# Fitting a nanobody to a bacterial ABM domain

How does a binder cover an oily patch when the residues around it carry charges of both signs? That was the problem posed by this site on a bacterial ABM domain-containing protein, where phenylalanine, methionine and isoleucine lay among arginines and acids.

The target: MKPITMIVINWVKPGCEVEYRRWAEPVLDAMRHEPTFISTILHQDDEDSTRFMLYETWADRNDFFDIQMKKSYRLEYERILPGLLRAPREITFFEALRADFNFYT

The starting nanobody: EVQLVESGGGVVQPGRSLRLSCAASGFTLSRYYMHWVRQAPGKGLEWIGNILLFGDLDYNPSLKSLVTISRDDSTNTLYLQMNSLRAEDTAIYYCARVAGQSRDIDDRGSGSWGKGTLVTVSS

Predicted structure:
Amino acid sequence: MKPITMIVINWVKPGCEVEYRRWAEPVLDAMRHEPTFISTILHQDDEDSTRFMLYETWADRNDFFDIQMKKSYRLEYERILPGLLRAPREITFFEALRADFNFYT
Amino acid sequence: EVQLVESGGGVVQPGRSLRLSCAASGFTLSRYYMHWVRQAPGKGLEWIGNILLFGDLDYNPSLKSLVTISRDDSTNTLYLQMNSLRAEDTAIYYCARVAGQSRDIDDRGSGSWGKGTLVTVSS
Repeated sequence: MKPITMIVINWVKPGCEVEYRRWAEPVLDAMRHEPTFISTILHQDDEDSTRFMLYETWADRNDFFDIQMKKSYRLEYERILPGLLRAPREITFFEALRADFNFYT
Repeated sequence: EVQLVESGGGVVQPGRSLRLSCAASGFTLSRYYMHWVRQAPGKGLEWIGNILLFGDLDYNPSLKSLVTISRDDSTNTLYLQMNSLRAEDTAIYYCARVAGQSRDIDDRGSGSWGKGTLVTVSS
């Protein structure tokens, strides 16, 4: 297995922020149960509330492209998403070299 | 071995349309940002647009009304449709696999590039 990490930026149209999350969050809820899922963090830009970022990692690069991107629970989201965006979605792929997490309260 | 082969160039009259092809081998086209870039005589590289994943498209705003990028995943082929061609569209047209969604492609030193196909718009 070769992992894949990505940063996904969605440039949401002004006024569509709530609708974007209503479409996106059910996909996030479903995908977290996939065997190859590792993590995702959904971010909102603190200077531009219309700009959202997903920091996302999967355990298996081929599974991601060949299987996960084709899951039925993504189909309607992918059909709707372009209409919610003011610019093309940006996706950048990365290899993780180091990960450090702290979950203190 | 990653290879990109452009075709479909030639001499065409102003106002006509032309479709360029880019045959890719050694990788799955849809897994990467794929770009069309052109270079007019005596000019630098000009980014035309790119395509990724579900067909996510991004275009140079100055060319958006003239061009359409598409992809056939079954043949691993990238296309550029150009309409209403003008003399200033005369250029070598390249397809390229360059990391990310960069619109600032300023040389051919990074990524994988085809050899280009010449389009001459002339009466």

Every structure and outcome here was predicted by computation, and none was measured in an assay. Residues are numbered sequentially along each chain, not by an antibody scheme.

The target's helices supplied R61, N62, F64, F65, D66, M69, K70 and E78 to the site, a loop supplied P88 and R89, and a strand supplied E90, I91 and F93. Let us compare each candidate with the incumbent, the best design up to that point.

## F54→T, D56→Y and Q101→R

Predicted binding by this candidate trailed that of the starting nanobody. In the binder's CDR2, F54 had rested against target M69 and E78, and D56 had formed a salt bridge with target R89. In CDR3, Q101 had touched target E90. The candidate could not be placed reliably, so losing the ring or the charge pair was only a possible explanation.

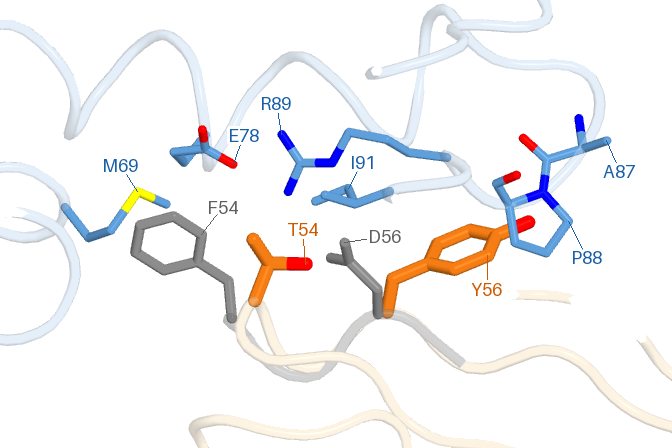
F54→T and D56→Y, laid onto the earlier pose near target M69, E78 and R89, with old side chains gray, new ones orange and target residues blue. In every panel, a dashed line is a polar contact in that particular model; only those that persist from model to model count as bonds in the text.

## R31→H

After this CDR1 replacement, modelled binding was better than the incumbent's. Binder R31 had paired with target D66, but had also brought its positive charge close to target R61. Histidine hydrogen-bonded to D66, lay against N62 and F65, and added a backbone hydrogen bond with R61. Binder L53 also gained contact with target I91. A mostly neutral ring plausibly relieved repulsion while preserving polar contact. H31 was carried forward.

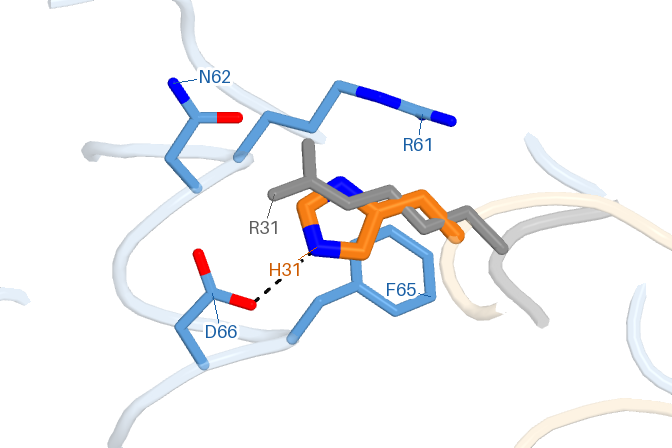
R31→H beside target R61, N62, F65 and D66.

## L52→I

The thing to know about L52→I is that it left the predicted interaction about the same. This CDR2 leucine had touched target I91 and F93, whereas isoleucine found no lasting partner. Those contacts apparently mattered little here, and the incumbent stayed.

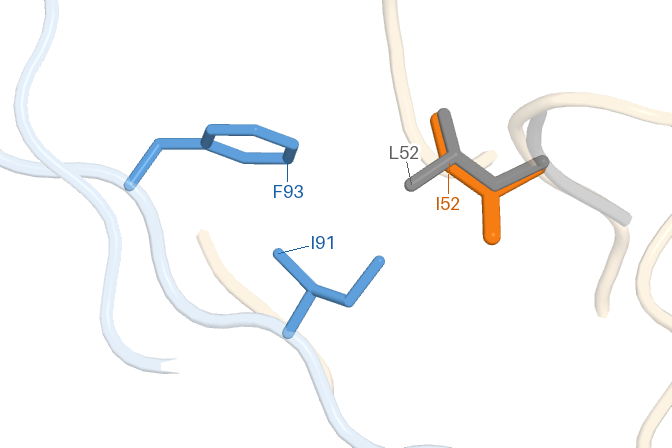
L52→I beside target I91 and F93.

## H31→W, Y32→W and L53→W

With these three tryptophans, the binder was expected to underperform the incumbent badly. Its H31 had made hydrogen bonds, Y32 had grazed target R61, and L53 had nestled against target F65, M69 and I91. No dependable arrangement emerged. Crowding was a reasonable guess, though no single replacement could be blamed.

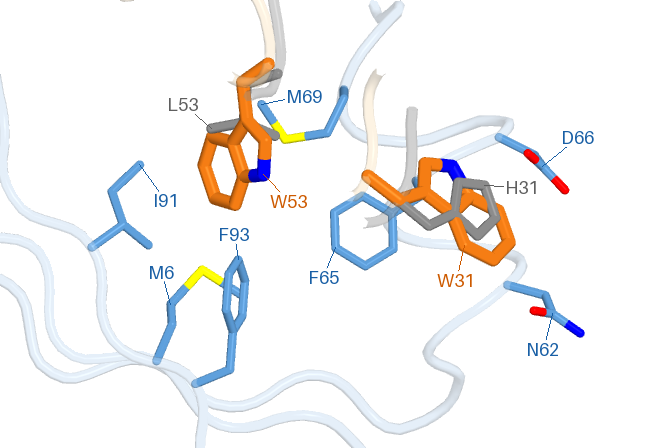
L53→W and H31→W near target N62, F65, D66, M69 and I91.

## H31→W and L57→D

Computed binding by this pair fell far behind the incumbent's, and the geometry was uncertain. Tryptophan may have been too bulky for the histidine's place by target N62 and D66. However, binder L57 in CDR2, which had only brushed target P88, acquired a charge at the same time.

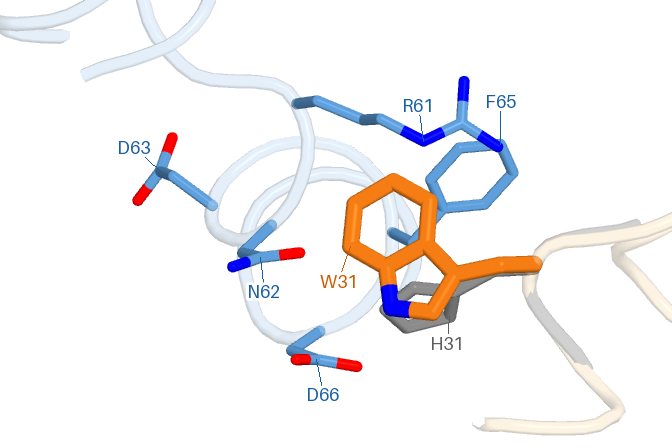
H31→W, overlaid on the earlier pose, with target R61, N62, F65 and D66.

## Y33→L and L53→I

Predicted binding after these replacements was far worse than the incumbent's. Binder Y33 in CDR1 had pressed against target I91 and hydrogen-bonded to its backbone, a bond that a leucine side chain cannot make. Isoleucine at binder position 53 moved a branch point beside target F65 and M69. Either might have spoiled the fit, but no trustworthy pose showed how.

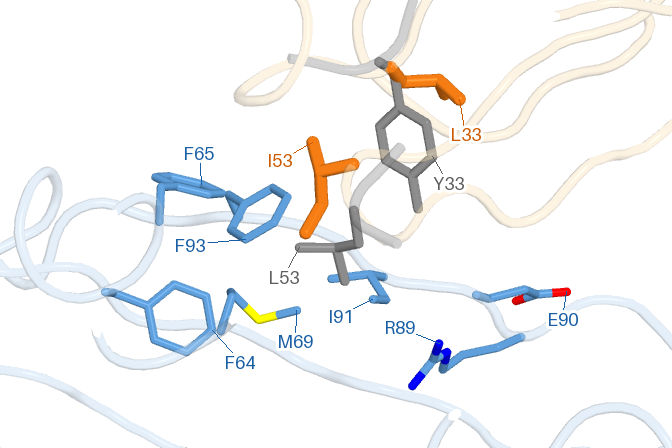
L53→I and Y33→L near target F65, M69, I91 and F93.

## F54→V and S102→R

This pair strengthened the modelled interaction. Binder V54 reached target M69 and E78 just as phenylalanine had, suggesting that a compact hydrophobic group sufficed. Position 102 in CDR3 had no stable target contact before or after. The contacts therefore did not explain the gain, and both replacements entered the incumbent.

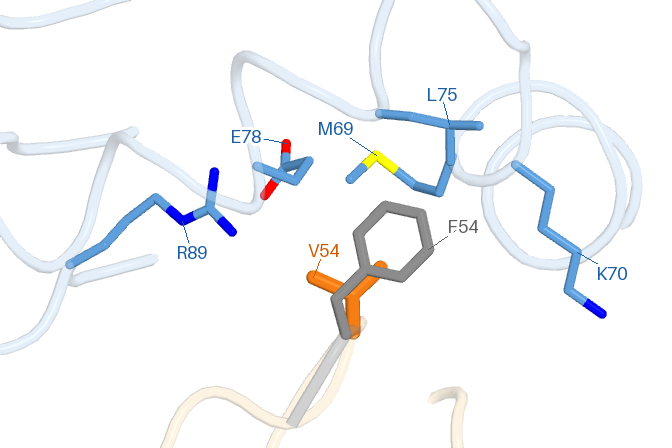
F54→V near target M69, K70 and E78.

## Y32→D, V54→F and D56→I

With these replacements, the binder was expected to fall well short of the incumbent. They removed the tyrosine lying against target R61, restored the larger ring beside M69, and eliminated the acid paired with R89. Losing that salt bridge seemed a likely cost, although the new complex was too uncertain to tell.

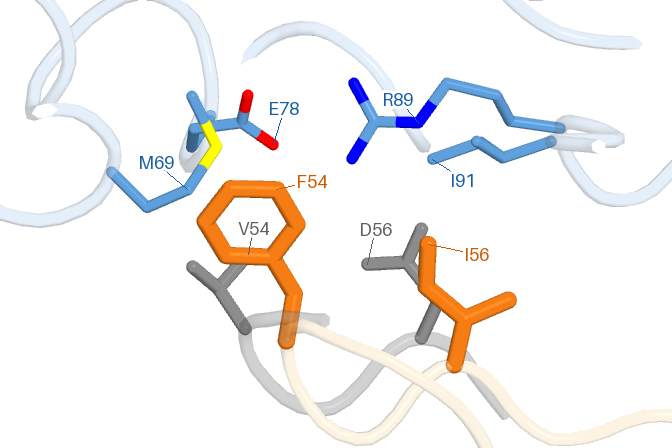
V54→F and D56→I near target M69, E78 and R89.

## L52→I, G55→S and V98→I

Predicted binding by this candidate surpassed the incumbent's. Binder I52 kept contact with target F93 but gave up I91, while S55 in CDR2 and I98 in CDR3 made no persistent target contact. The additions appeared elsewhere: binder Y33 settled against I91 and F93, and H31 against D66. Since L52→I alone had been neutral in an earlier design, the combination may have adjusted the loops indirectly. All three were carried forward.

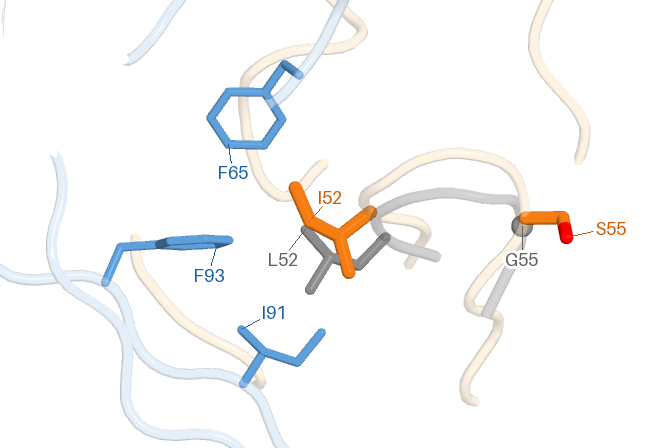
L52→I and G55→S with target F65, I91 and F93.

## D56→G

After this single replacement, computed binding was far worse than the incumbent's. Glycine lost the salt bridge to target R89, and binder L53 lost contact with target F64. The aspartate had sat near another acid, target E78, but its bridge apparently outweighed that repulsion. Glycine may also have loosened CDR2.

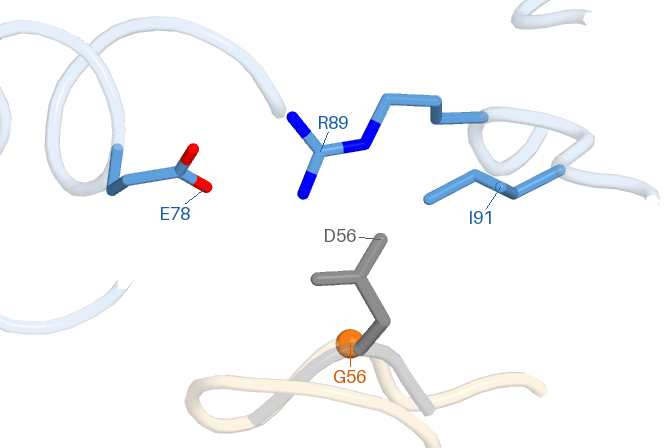
D56→G beside target E78, R89 and I91.

## Y33→D and D56→R

Together, these replacements greatly weakened the predicted interaction. One removed the binder's ring from target I91 and F93, and the other reversed the charge facing R89. With no reliable placement, their separate effects remained unclear.

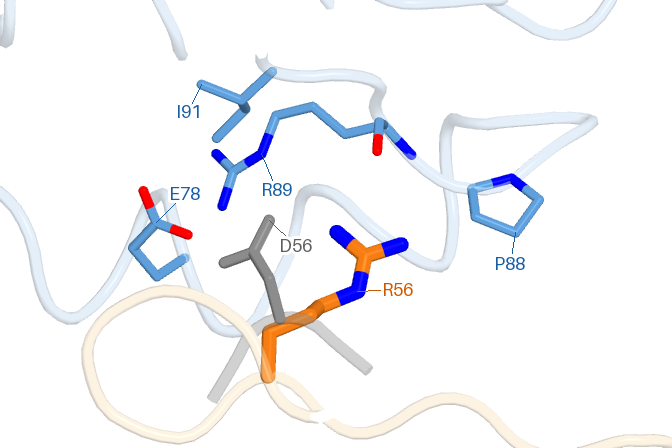
D56→R near target E78, P88, R89 and I91.

## D56→R

With this replacement alone, the binder was again expected to lag far behind the incumbent. Here the contacts were instructive. Arginine formed a new salt bridge with target E78, but lay against the positively charged R89, and binder Q101 lost its hydrogen bond to the R89 backbone. One salt bridge, it seemed, could not simply stand in for another.

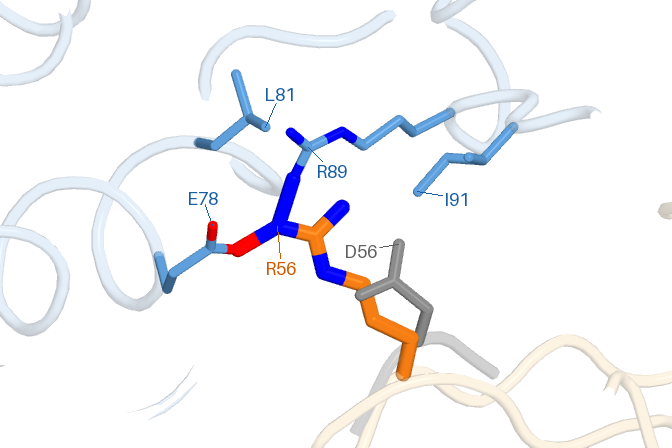
D56→R with target E78, L81, R89 and I91.

## Y32→S

Modelled binding by the serine candidate trailed the incumbent's. The binder's ring had lain against target R61, and serine held no such contact. Three other contacts disappeared too: H31's packing with target D66, Y33's with F93, and Q101's backbone bond to R89. The tyrosine may thus have steadied the wider interface.

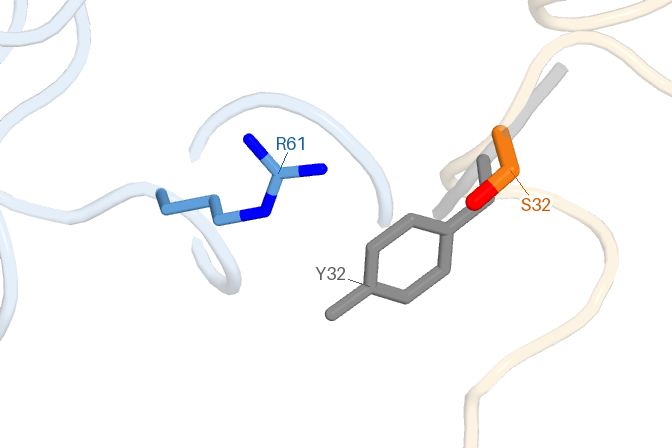
Y32→S beside target R61.

## A99→P, Q101→N and R102→S

Predicted binding after these CDR3 replacements was on par with that of the incumbent, which stayed. Binder Q101 had bonded to the backbone of target R89 and touched E90, whereas the shorter asparagine merely skimmed E90 and I91. Positions 99 and 102 remained without regular partners. This stretch appeared comparatively tolerant.

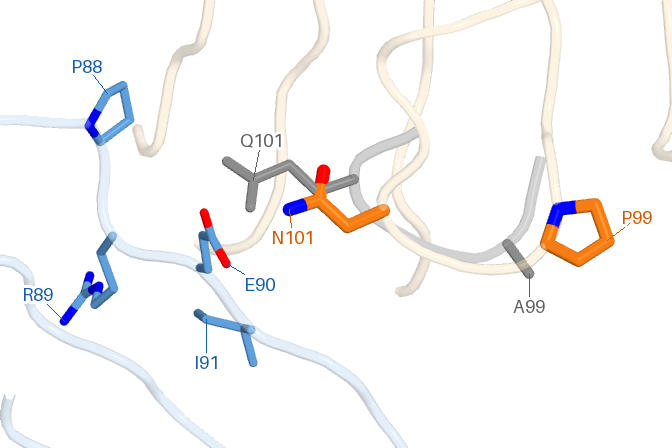
Q101→N and A99→P near target R89, E90 and I91.

## S30→Y and H31→Y

These two tyrosines sharply weakened the computed interaction. Binder S30 had scarcely reached target F65 and D66, while H31 had hydrogen-bonded with R61, N62 and D66. Larger rings may have overfilled that polar corner, but no convincing pose was available to check.

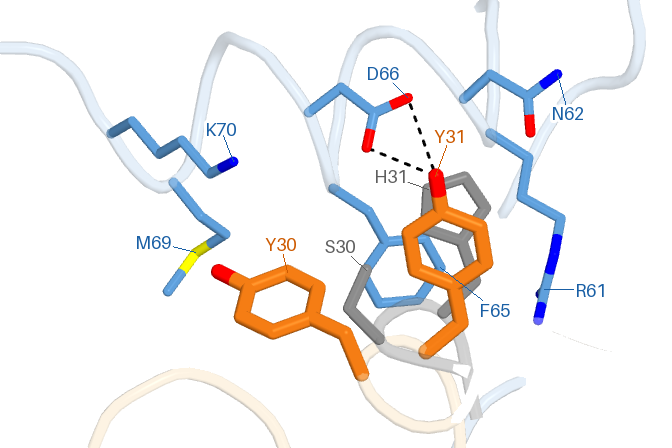
H31→Y and S30→Y near target R61, N62, F65 and D66.

## D56→K

With lysine here, the binder was expected to underperform the incumbent by a wide margin. K56 lay against target R89 and hydrogen-bonded to its backbone, but the salt bridge was gone, and binder L53 lost target F64 and I91. Glycine, arginine and lysine all lacked the negative charge, the simplest inferred reason for their shared outcome.

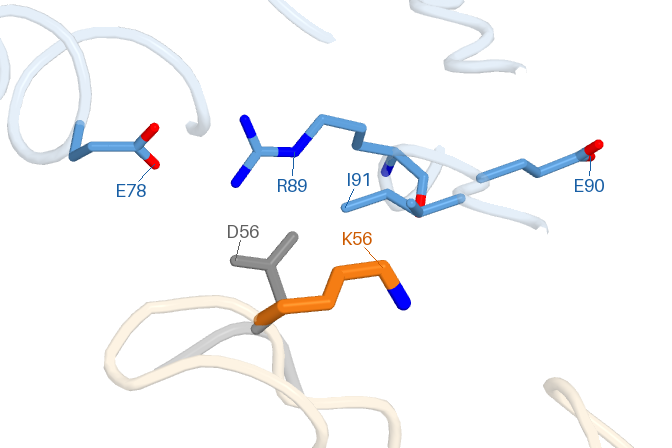
D56→K beside target E78, R89, E90 and I91.

## Y32→R, Y33→Q and I52→V

Predicted binding by this candidate fell below the incumbent's. Binder R32 put a positive charge near target R61. Q33 preserved the hydrogen bond to the I91 backbone but lost the ring's packing against I91 and F93. V52 still touched F93, while H31 lost its packing with D66, and V54 with M69. Repulsion and thinner packing could both have contributed.

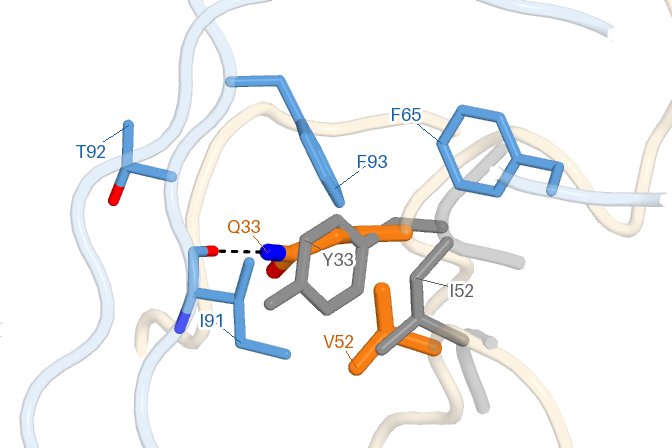
Y33→Q and I52→V near target F65, I91 and F93.

## R31→H, L52→I, F54→V, G55→S, V98→I and S102→R together

The best design overall carried these six replacements. Its predicted binding was far better than the starting nanobody's, and its interface was modelled with moderate confidence.

Its sequence: EVQLVESGGGVVQPGRSLRLSCAASGFTLSHYYMHWVRQAPGKGLEWIGNIILVSDLDYNPSLKSLVTISRDDSTNTLYLQMNSLRAEDTAIYYCARIAGQRRDIDDRGSGSWGKGTLVTVSS

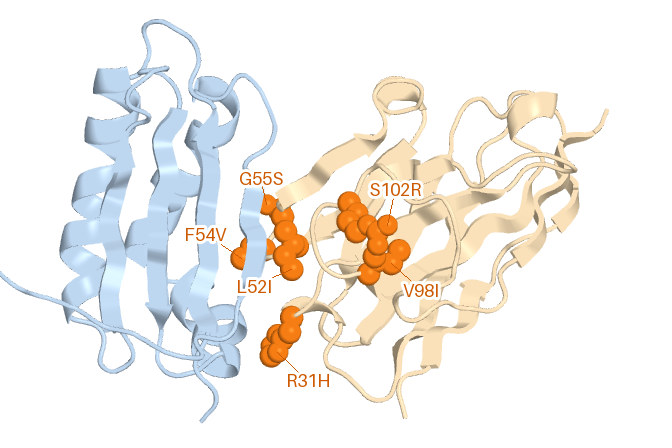
The whole final complex, with the target pale blue, the binder pale orange and side chains that differ from the start as orange spheres.

So what did this target want? The clearest predicted preferences were for histidine at binder position 31, hydrogen-bonding among target R61, N62 and D66, for tyrosine at 32 against R61, and for aspartate at 56 facing R89.

The predictions also favored tyrosine at binder position 33, offering both a ring and a hydrogen bond to the target's strand, and compact aliphatic side chains at 52 to 54, covering target F64, F65, M69, I91 and F93. That evidence came mostly from combined replacements and was less decisive. Binder D58 and Q101 completed the interface along target P88 to E90.

Above all, the predictions argued against removing or reversing the charge at binder position 56. They also disfavored shrinking 32 to serine and, more tentatively, putting larger rings at 31 or giving up the ring at 33.